The target is an acyltransferase from Cyanobacteriota, possibly a single domain of the enzyme. Its site combines a helix face, neighbouring strands and an acidic C-terminal loop. The binder is a 123-residue nanobody (VHH).

Target sequence: MRYQISCPGLPLAVYREVAAHLRQVTGVKADLLPQTSQQFDYNQSQVGGLWIEYGETADKVERERVKQILSYYQNRYGAWEEDTSDGEPQLT

Starting nanobody: QVQLVESGGGLVQAGGSLRLSCAASGRTDSINRVGWFRQAPGKERESVAAINWRNGRTHYADSVKGRFTISRDNSKNTVYLQMNSLKPEDTAVYYCAALERFSGSRFEDYAYWGQGTQVTVSS

Computed backbone of the complex, before any changes:
């Protein structure tokens, strides 16, 4: 199942770099999310974020590698915000 | 590794109040969200409330809205569940659980669970 992350103001080139690194991890899929606003906002990124999905072959080691990649970019560019649908807690 | 310990359960009459605590220790900087769950005998475990560790945003099951409040002490690694206007149907074992950052967003993605604390609401 997918989850989404974003970093306000992160450049498109950096989002592409992050996605490329994540895709190199076995069993991990990732790609950019389009900006969802219908109106342009020059103070915001043109990319709405990234989605990430762990497949069957992405176990503990691969998931830890993803966390390490994301921590690297967080330290350089700012905190990742996770869209976990913080509304109601998710049930299976 | 994150360890969670619940406390504060007990017996209370209907209409009463109780406050549960969930003390987190270990790598608490890796936590994204803490949730309270409950399980009555013979029923499936259900979500009650959750708090985002990073931004403090809260969410509640419909059955507890307006009666229960989840909160976190900013200076501590402790999450609280204030339960007011308790009803007999709130009787259950209450668990806290933690969702790590970058682990997903679903119930099965919660990796750390406390041992549970019993809440019994008598008529």
């Amino acid at each position: 199942m997918r989850y989404q992350i974003s970093c306000p103001g992160l450049p498109l080139a950096v989002y592409r770099e992050v996605a490329a690194h994540l895709r190199q991890v076995t069993g991990v899929k990732a790609d950019l999310l389009p900006q969802t606003s219908q109106q342009f906002d020059y103070n915001q990124s043109q990319v709405g974020g990234l989605w990430i999905e762990y497949g069957e072959t992405a176990d503990k080691v691969e998931r830890e590698r993803v966390k390490q990649i994301l921590s690297y970019y967080q330290n350089r560019y700012g905190a990742w915000e996770e869209d976990t649908s913080d509304g109601e807690p998710q049930l299976t | 590794q994150v360890q969670l310990v619940e406390s504060g359960g007990g017996l209370v009459q209907a209409g009463g109040s109780l406050r549960l605590s969930c003390a987190a220790s270990g790598r608490t900087d890796s936590i994204n969200r803490v949730g309270w769950f409950r399980q009555a005998p013979g029923k499936e475990r259900e979500s009650v409330a959750a708090i985002n560790w990073r931004n403090g945003r809260t969410h509640y099951a419909d059955s507890v809205k307006g009666r229960f409040t989840i909160s976190r002490d900013n200076s501590k690694n402790t999450v609280y569940l204030q339960m007011n206007s308790l009803k007999p149907e709130d009787t259950a074992v209450y668990y806290c659980a933690a969702l790590e950052r970058f682990s997903g967003s679903r119930f099965e993605d919660y990796a750390y669970w406390g041992q549970g604390t019993q809440v019994t609401v008598s008529s």

All structures and binding outcomes here are computed, not measured. Residues are numbered sequentially along each chain, not by an antibody scheme, and belong to the nanobody unless marked as the target's. Each round modifies the parent sequence, meaning the best design up to that point.

## Round 1: Arg101Lys/Ser103Thr

In CDR3, Arg101 forms a salt bridge with target Glu82 and hydrogen bonds to the target's Gln74 and Trp80 backbone. Ser103 only grazes target Tyr3, Tyr54, Arg63 and Lys67. If Arg101Lys/Ser103Thr is tested, it is predicted to come out behind the parent sequence. No reliable pose emerges. Lysine may fail to reproduce arginine's hydrogen bonds, although either substitution could be responsible.

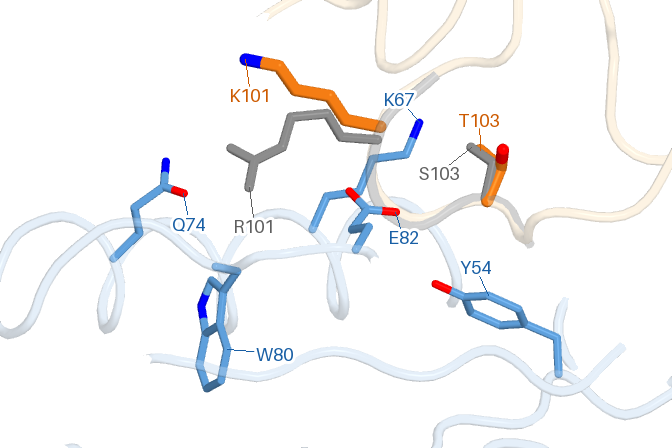
Arg101Lys/Ser103Thr, with old side chains gray, new ones orange, and target Tyr54, Lys67, Gln74, Trp80 and Glu82 blue. Throughout, dashed lines are the polar contacts of just the one model drawn; the description keeps to bonds found in a majority of the models.

## Round 2: Gly56Leu

Gly56, in CDR2, has no persistent contact with the target. The Gly56Leu variant is expected to show binding on par with the parent sequence. Leucine finds no partner either, which probably explains the tolerance, and it is not kept.

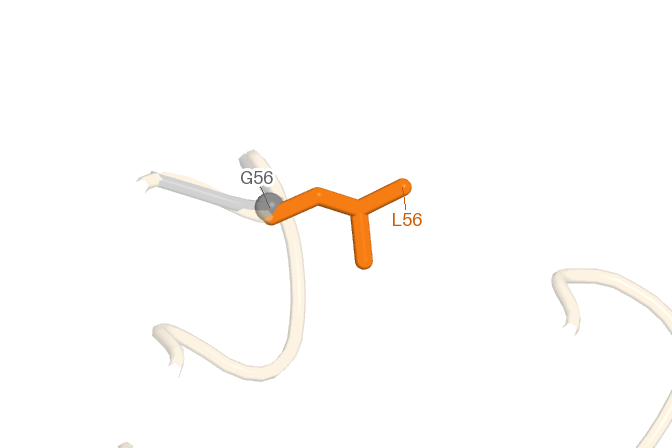
Gly56Leu, with the old binder overlaid on the new pose and no target residue close enough to draw.

## Round 3: Leu99Ala/Glu108Thr

In CDR3, Leu99 makes no lasting target contact, while Glu108 rests against target Thr92. With Leu99Ala/Glu108Thr installed, the nanobody is predicted to be an inferior binder. It cannot be placed with confidence. Leu99 might support the loop's shape, but its effect is not isolated.

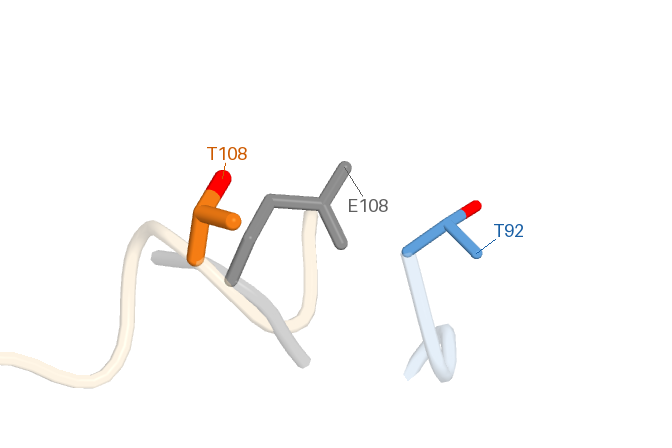
Glu108Thr beside target Thr92.

## Round 4: Ala50Val/Phe102Gln

Ala50 in CDR2 has no regular target partner. Phe102 in CDR3 nestles among target Tyr3, Ile5, Lys67, Leu70, Trp80 and Glu82, and its backbone hydrogen bonds to target Tyr3, Tyr54 and Glu82. The modelled binding of Ala50Val/Phe102Gln is far weaker than that of the parent sequence. No dependable structure results. A polar amide plausibly suits this largely hydrophobic pocket poorly, though valine may contribute.

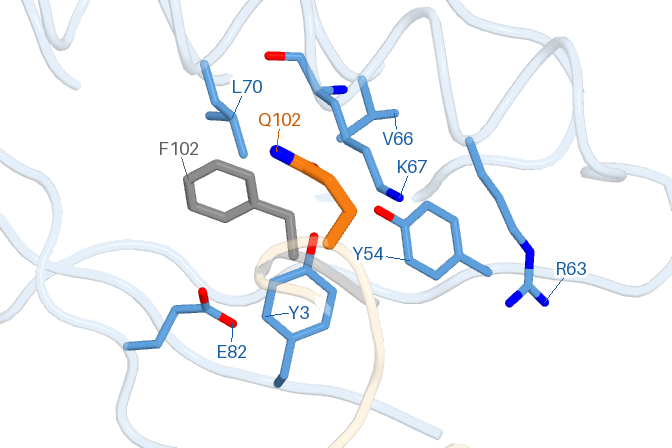
Phe102Gln overlaid on the earlier pose, among target residues including Tyr3, Tyr54, Lys67 and Leu70.

## Round 5: Ser105Leu/Asp109Glu

Ser105 brushes target Arg2 and Gln90, and Asp109, also in CDR3, holds no stable contact. For Ser105Leu/Asp109Glu, the predicted consequence is that binding worsens sharply. The variant's pose is uncertain, and the sparse original contacts do not explain so large a loss.

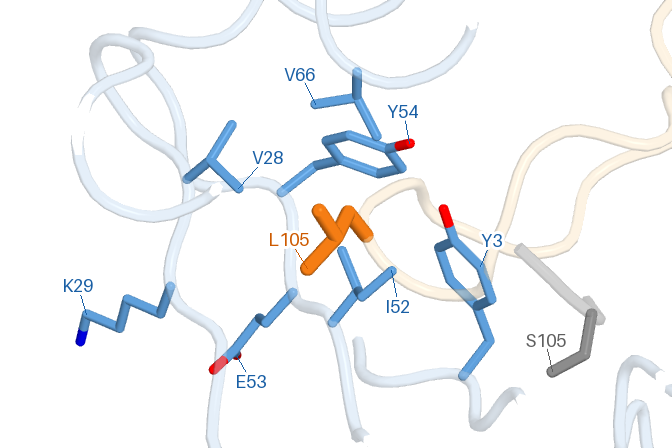
Ser105Leu overlaid on the earlier pose, with target residues including Tyr3, Ile52, Glu53 and Tyr54.

## Round 6: Phe102Gly

This substitution removes the ring lodged between target Tyr3, Ile5, Leu70 and Trp80. As a variant of the parent sequence, Phe102Gly is computed to be a much weaker binder. No convincing pose is found. Glycine can still make backbone hydrogen bonds, so the likely causes are an emptied pocket and a floppier loop.

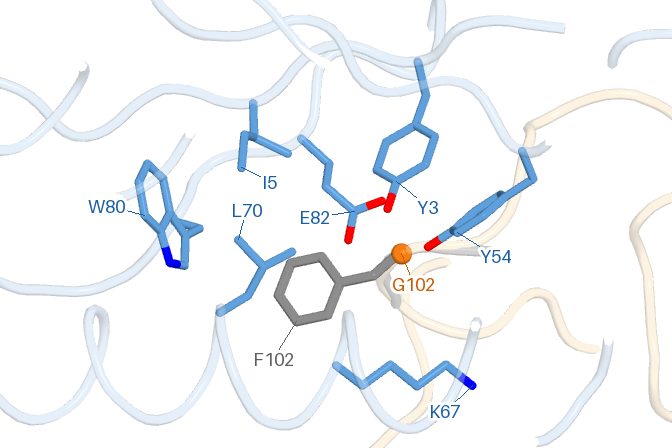
Phe102Gly overlaid on the earlier pose, with target residues including Tyr3, Ile5, Leu70 and Trp80.

## Round 7: Asn32Lys/Ala50Tyr

Asn32 in CDR1 lightly touches target Glu82 and Thr84, whereas Ala50 does not engage the target. If tested, Asn32Lys/Ala50Tyr is expected to fall behind the parent sequence. Its contacts cannot be assigned reliably. Both replacements are larger, and either might crowd its surroundings.

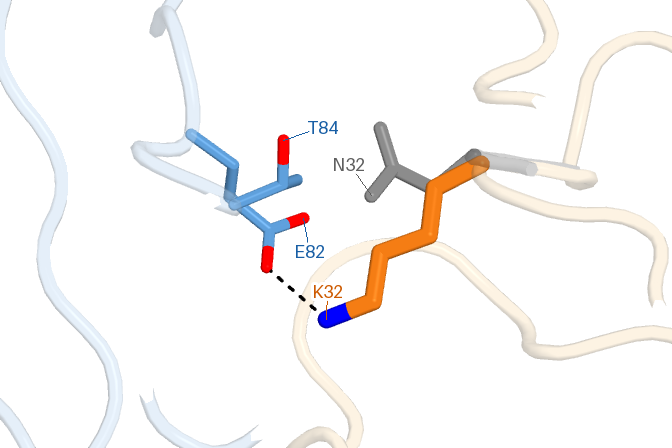
Asn32Lys near target Glu82 and Thr84.

## Round 8: Phe102Leu

Leucine replaces the aromatic ring in the pocket lined by target Tyr3, Ile5, Leu70 and Trp80. The Phe102Leu variant is predicted to bind about as well as the parent sequence.

Leu102 lies against target Leu70, Ser71, Trp80 and Glu82 and keeps the backbone hydrogen bond to the last of these. Arg33 and Asn52 gain polar contacts with target Asp83, while His59 and Arg101 lose hydrogen bonds to the target backbone. Hydrophobic bulk seems to matter more here than aromaticity. Phenylalanine stays.

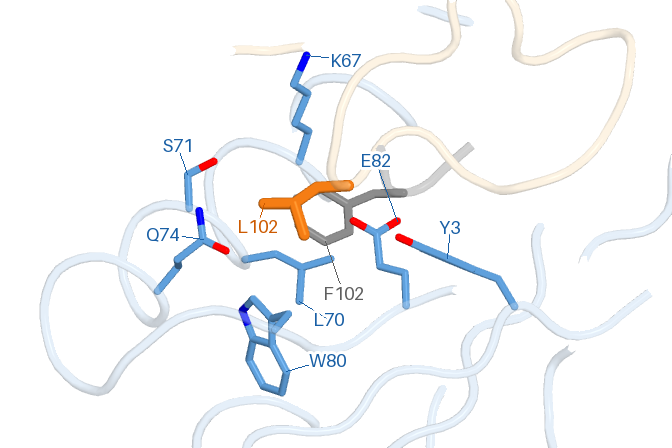
Phe102Leu among target residues including Leu70, Ser71, Trp80 and Glu82.

## Round 9: Asn52Asp/Arg106Leu

Asn52 in CDR2 lacks a consistent contact, and Arg106 in CDR3 leans on target Met1. With Asn52Asp/Arg106Leu installed, the nanobody is expected to prove a far inferior binder. Its placement is unresolved. Aspartate may be repelled by the target's acidic loop, but its effect cannot be separated from leucine's.

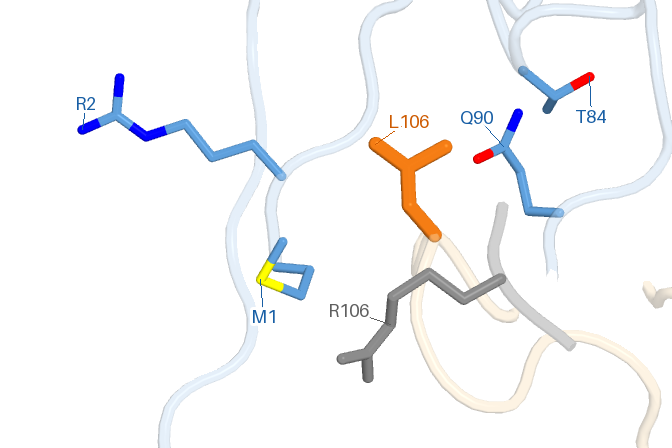
Arg106Leu overlaid on the earlier pose, with target Met1, Arg2, Thr84 and Gln90.

## Round 10: Glu108Arg

This substitution reverses the charge of the side chain lying against target Thr92. The computed binding of Glu108Arg is on par with that of the parent sequence. Arginine merely skims target Gln90 and Thr92, suggesting a peripheral position where charge matters little. The parent sequence is retained.

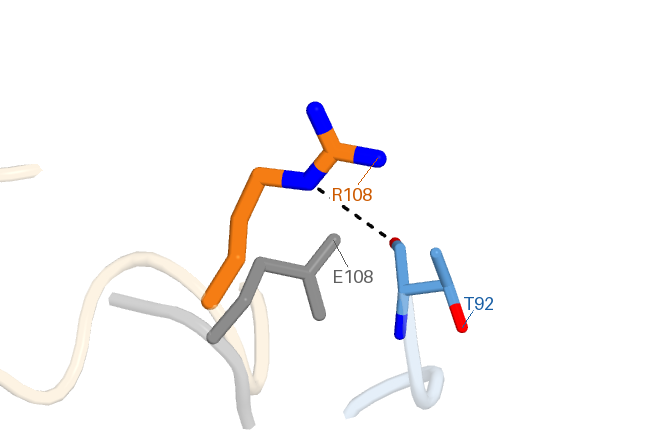
Glu108Arg beside target Thr92.

## Round 11: Ser105Arg

A long cationic side chain replaces the serine that grazes target Arg2 and Gln90. For Ser105Arg, the prediction is that binding improves.

Arg105 hydrogen bonds to the backbone of target Arg2 and lies against target Tyr3. Elsewhere, Asn32 settles against target Glu82 and framework Ser47 hydrogen bonds to target Glu88, while His59 loses its bond to the backbone of target Gly87. Arginine probably helps by combining reach with a hydrogen-bonding tip, a pairing that neither serine nor leucine offers. This variant becomes the parent sequence.

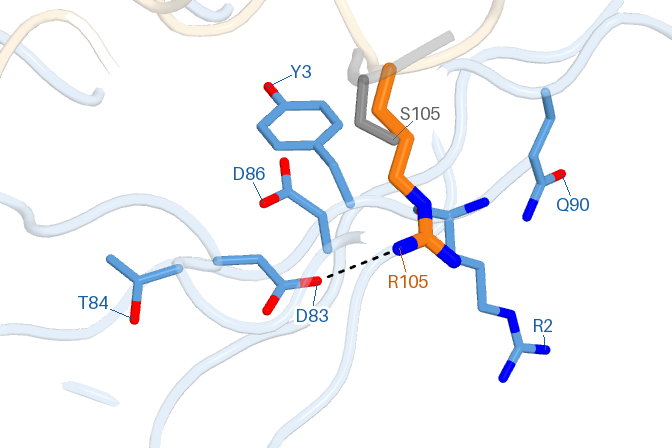
Ser105Arg with target Arg2, Tyr3, Asp83, Thr84, Asp86 and Gln90.

## Round 12: Gly56Leu/Glu108Lys

Gly56 remains without a partner, and Glu108 now has only glancing contact with target Gln90, Leu91 and Thr92. As a variant of the parent sequence, Gly56Leu/Glu108Lys is modelled as an equally effective binder. Leu56 engages nothing steadily and Lys108 just brushes target Glu56 and Gln90, consistent with the tolerance seen in rounds 2 and 10. The pair is not adopted.

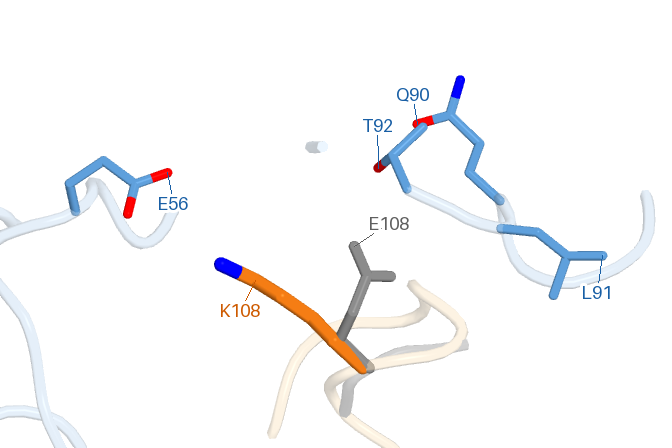
Glu108Lys with target Glu56, Gln90, Leu91 and Thr92.

## Round 13: Arg106Glu/Glu108Lys

Arg106 rests on target Met1 but sits near the like charge of target Arg63. Glu108 skims the target's last residues. If Arg106Glu/Glu108Lys is tested, it is predicted to come out ahead of the parent sequence.

Glu106 still rests on target Met1, and Lys108 has no persistent contact. In the framework, Phe37 parts from target Pro89 and Ser47 loses its bond to target Glu88. Relief of repulsion from target Arg63 is a plausible reason, since Glu108Lys made little difference in round 12. However, Arg106Glu is not tested alone, and the round 9 pair also removed this charge yet fared badly. Both substitutions are carried forward.

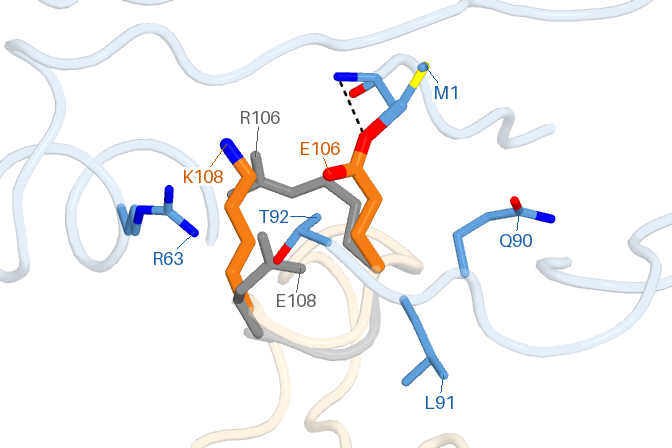
Arg106Glu/Glu108Lys with target Met1, Arg63, Gln90, Leu91 and Thr92.

## Round 14: Asn52His/Gly56Leu

Asn52 now lightly touches target Glu82 and Asp83, while Gly56 still has no firm contact. The Asn52His/Gly56Leu variant is expected to show binding level with the parent sequence.

His52 meets target Thr84, and Leu56 stays unengaged. Arg105 trades its bond to the target Arg2 backbone for a salt bridge with target Glu82. Asn32 loses its packing against that glutamate, and Arg101 its bond to target Gln74. Gains and losses appear to cancel, and the parent sequence stands.

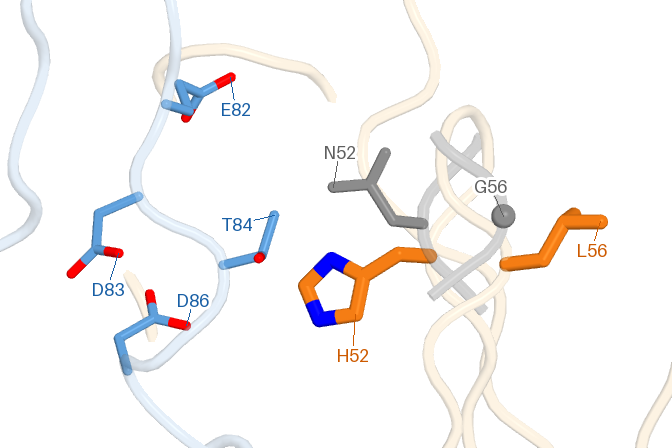
Asn52His/Gly56Leu with target Glu82, Asp83, Thr84 and Asp86.

## Round 15: Gly104Tyr

Gly104 in CDR3 makes faint contact with target Tyr3 and Tyr54. With Gly104Tyr installed, the nanobody is predicted to be a much poorer binder. No trustworthy pose remains. There may be no room for a ring, or the loop may need a backbone conformation that favors glycine.

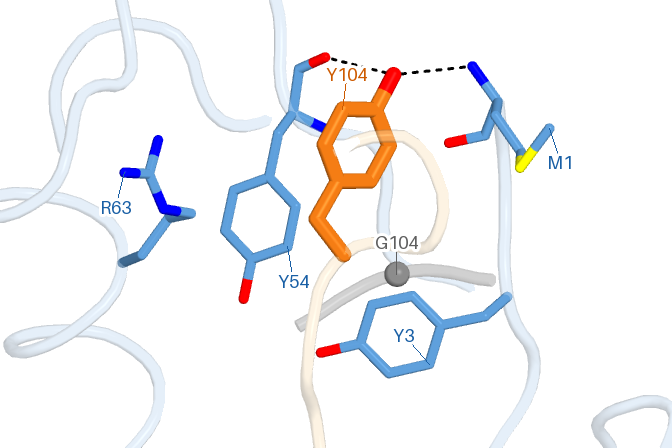
Gly104Tyr with target Met1, Tyr3, Tyr54 and Arg63.

## Round 16: Asn32Arg

Asn32 sits against target Glu82. The modelled binding of Asn32Arg is far weaker than that of the parent sequence. The complex has no well-defined arrangement. Despite the nearby acidic residues, a long cation may simply not fit, which would also agree with the lysine-containing variant of round 7.

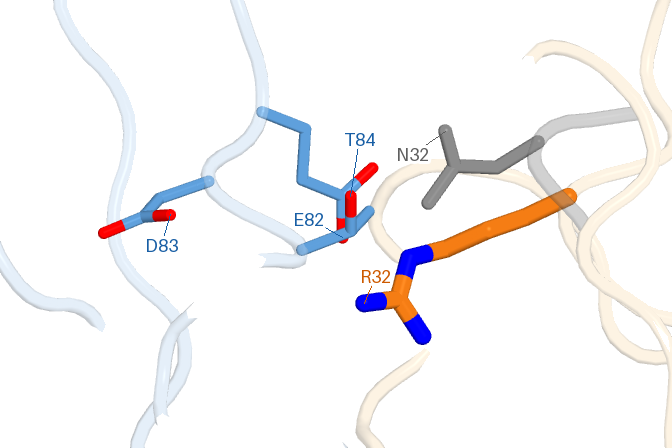
Asn32Arg with target Glu82, Asp83 and Thr84.

## Round 17: Asn52His/Thr58Tyr

In CDR2, Asn52 grazes target Glu82 and Asp83, and Thr58 has no regular target partner. For Asn52His/Thr58Tyr, the computed consequence is that binding improves.

The pose shifts. His52 lies against target Thr84 and hydrogen bonds to target Asp86. Tyr58 pairs backbone to backbone with target Glu88 and packs against target Glu88 and Gln90. Asn55 gains hydrogen bonds to target Thr84, and Arg57 meets target Ser85. In exchange, Asn32 and His59 stop packing against target Glu82 and Glu88, respectively, and Arg101 releases target Gln74.

A broader hold on the target's acidic loop is the likely reason. Histidine brought no gain in round 14, so tyrosine may be decisive, or the two may cooperate. Both are kept.

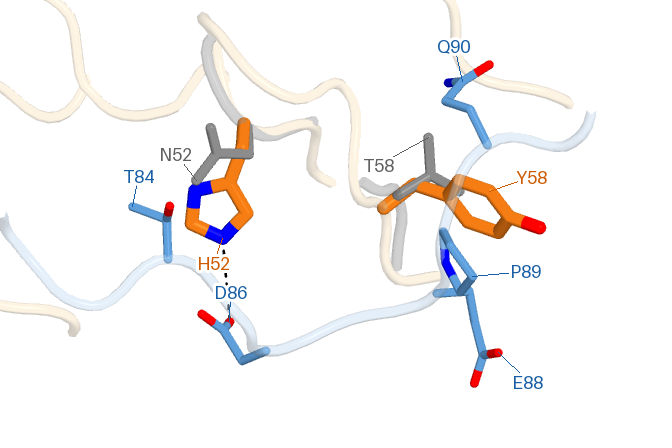
Asn52His/Thr58Tyr, with the old binder overlaid on the new pose, beside target Thr84, Asp86, Glu88, Pro89 and Gln90.

## Round 18: Phe102Gly

In the shifted pose, Phe102 still sits among target Tyr3, Ile5, Leu70, Trp80 and Glu82. As a variant of this parent sequence, Phe102Gly is predicted to be a far weaker binder. Again no credible pose emerges, suggesting that the added CDR2 contacts cannot make up for losing the ring. Phenylalanine is retained.

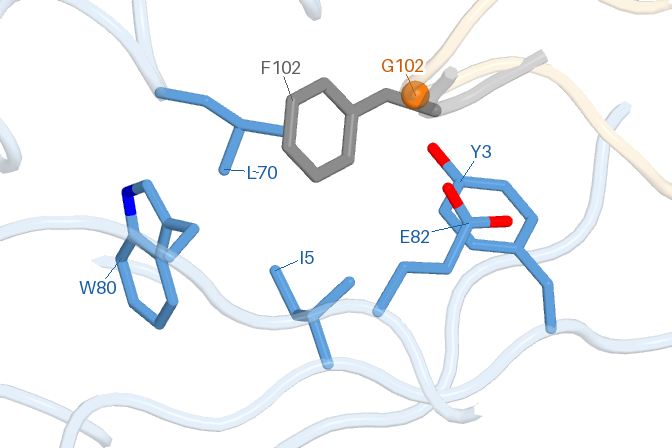
Phe102Gly overlaid on the earlier pose, with target Tyr3, Ile5, Leu70, Trp80 and Glu82.

## The resulting design

The best design comes from round 17 and carries Asn52His/Thr58Tyr/Ser105Arg/Arg106Glu/Glu108Lys. It is predicted to bind far better than the starting nanobody, and its interface is modelled with moderate confidence.

Final sequence: QVQLVESGGGLVQAGGSLRLSCAASGRTDSINRVGWFRQAPGKERESVAAIHWRNGRYHYADSVKGRFTISRDNSKNTVYLQMNSLKPEDTAVYYCAALERFSGREFKDYAYWGQGTQVTVSS

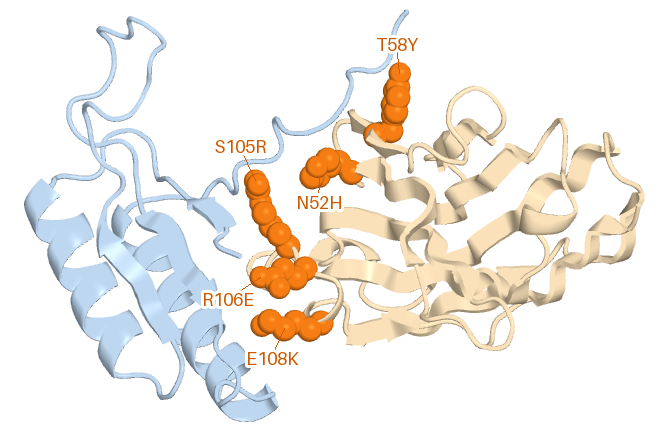
The whole final complex, with the target pale blue, the binder pale orange, and side chains that differ from the start as orange spheres.

## What the target wants

The predictions favor a bulky hydrophobic residue at binder position 102, phenylalanine or leucine, against target Leu70 and Trp80. Polar contacts surround this anchor in the final model: Glu100 pairs with target Lys67, Arg101 bonds to the target Trp80 backbone, and Asp109 pairs with target Arg63. Arginine is favored at 105, where it ends up against target Met1 and Tyr3 and forms a salt bridge with target Asp86. Glutamate appears to suit 106, beside target Met1.

Along the target's acidic loop, the predictions favor hydrogen bonding and packing from His52 and Tyr58 together, supported by Arg33, Asn55, Arg57 and His59. Before the pose shift, position 56 tolerates leucine and 108 accepts either charge, with no evident gain.

The clearest things to avoid are glycine at 102, a large ring at 104 and arginine at 32. Glutamine at 102, aspartate at 52, leucine at 105 and even the conservative Arg101Lys/Ser103Thr are also suspect, though the evidence against them comes only from paired substitutions.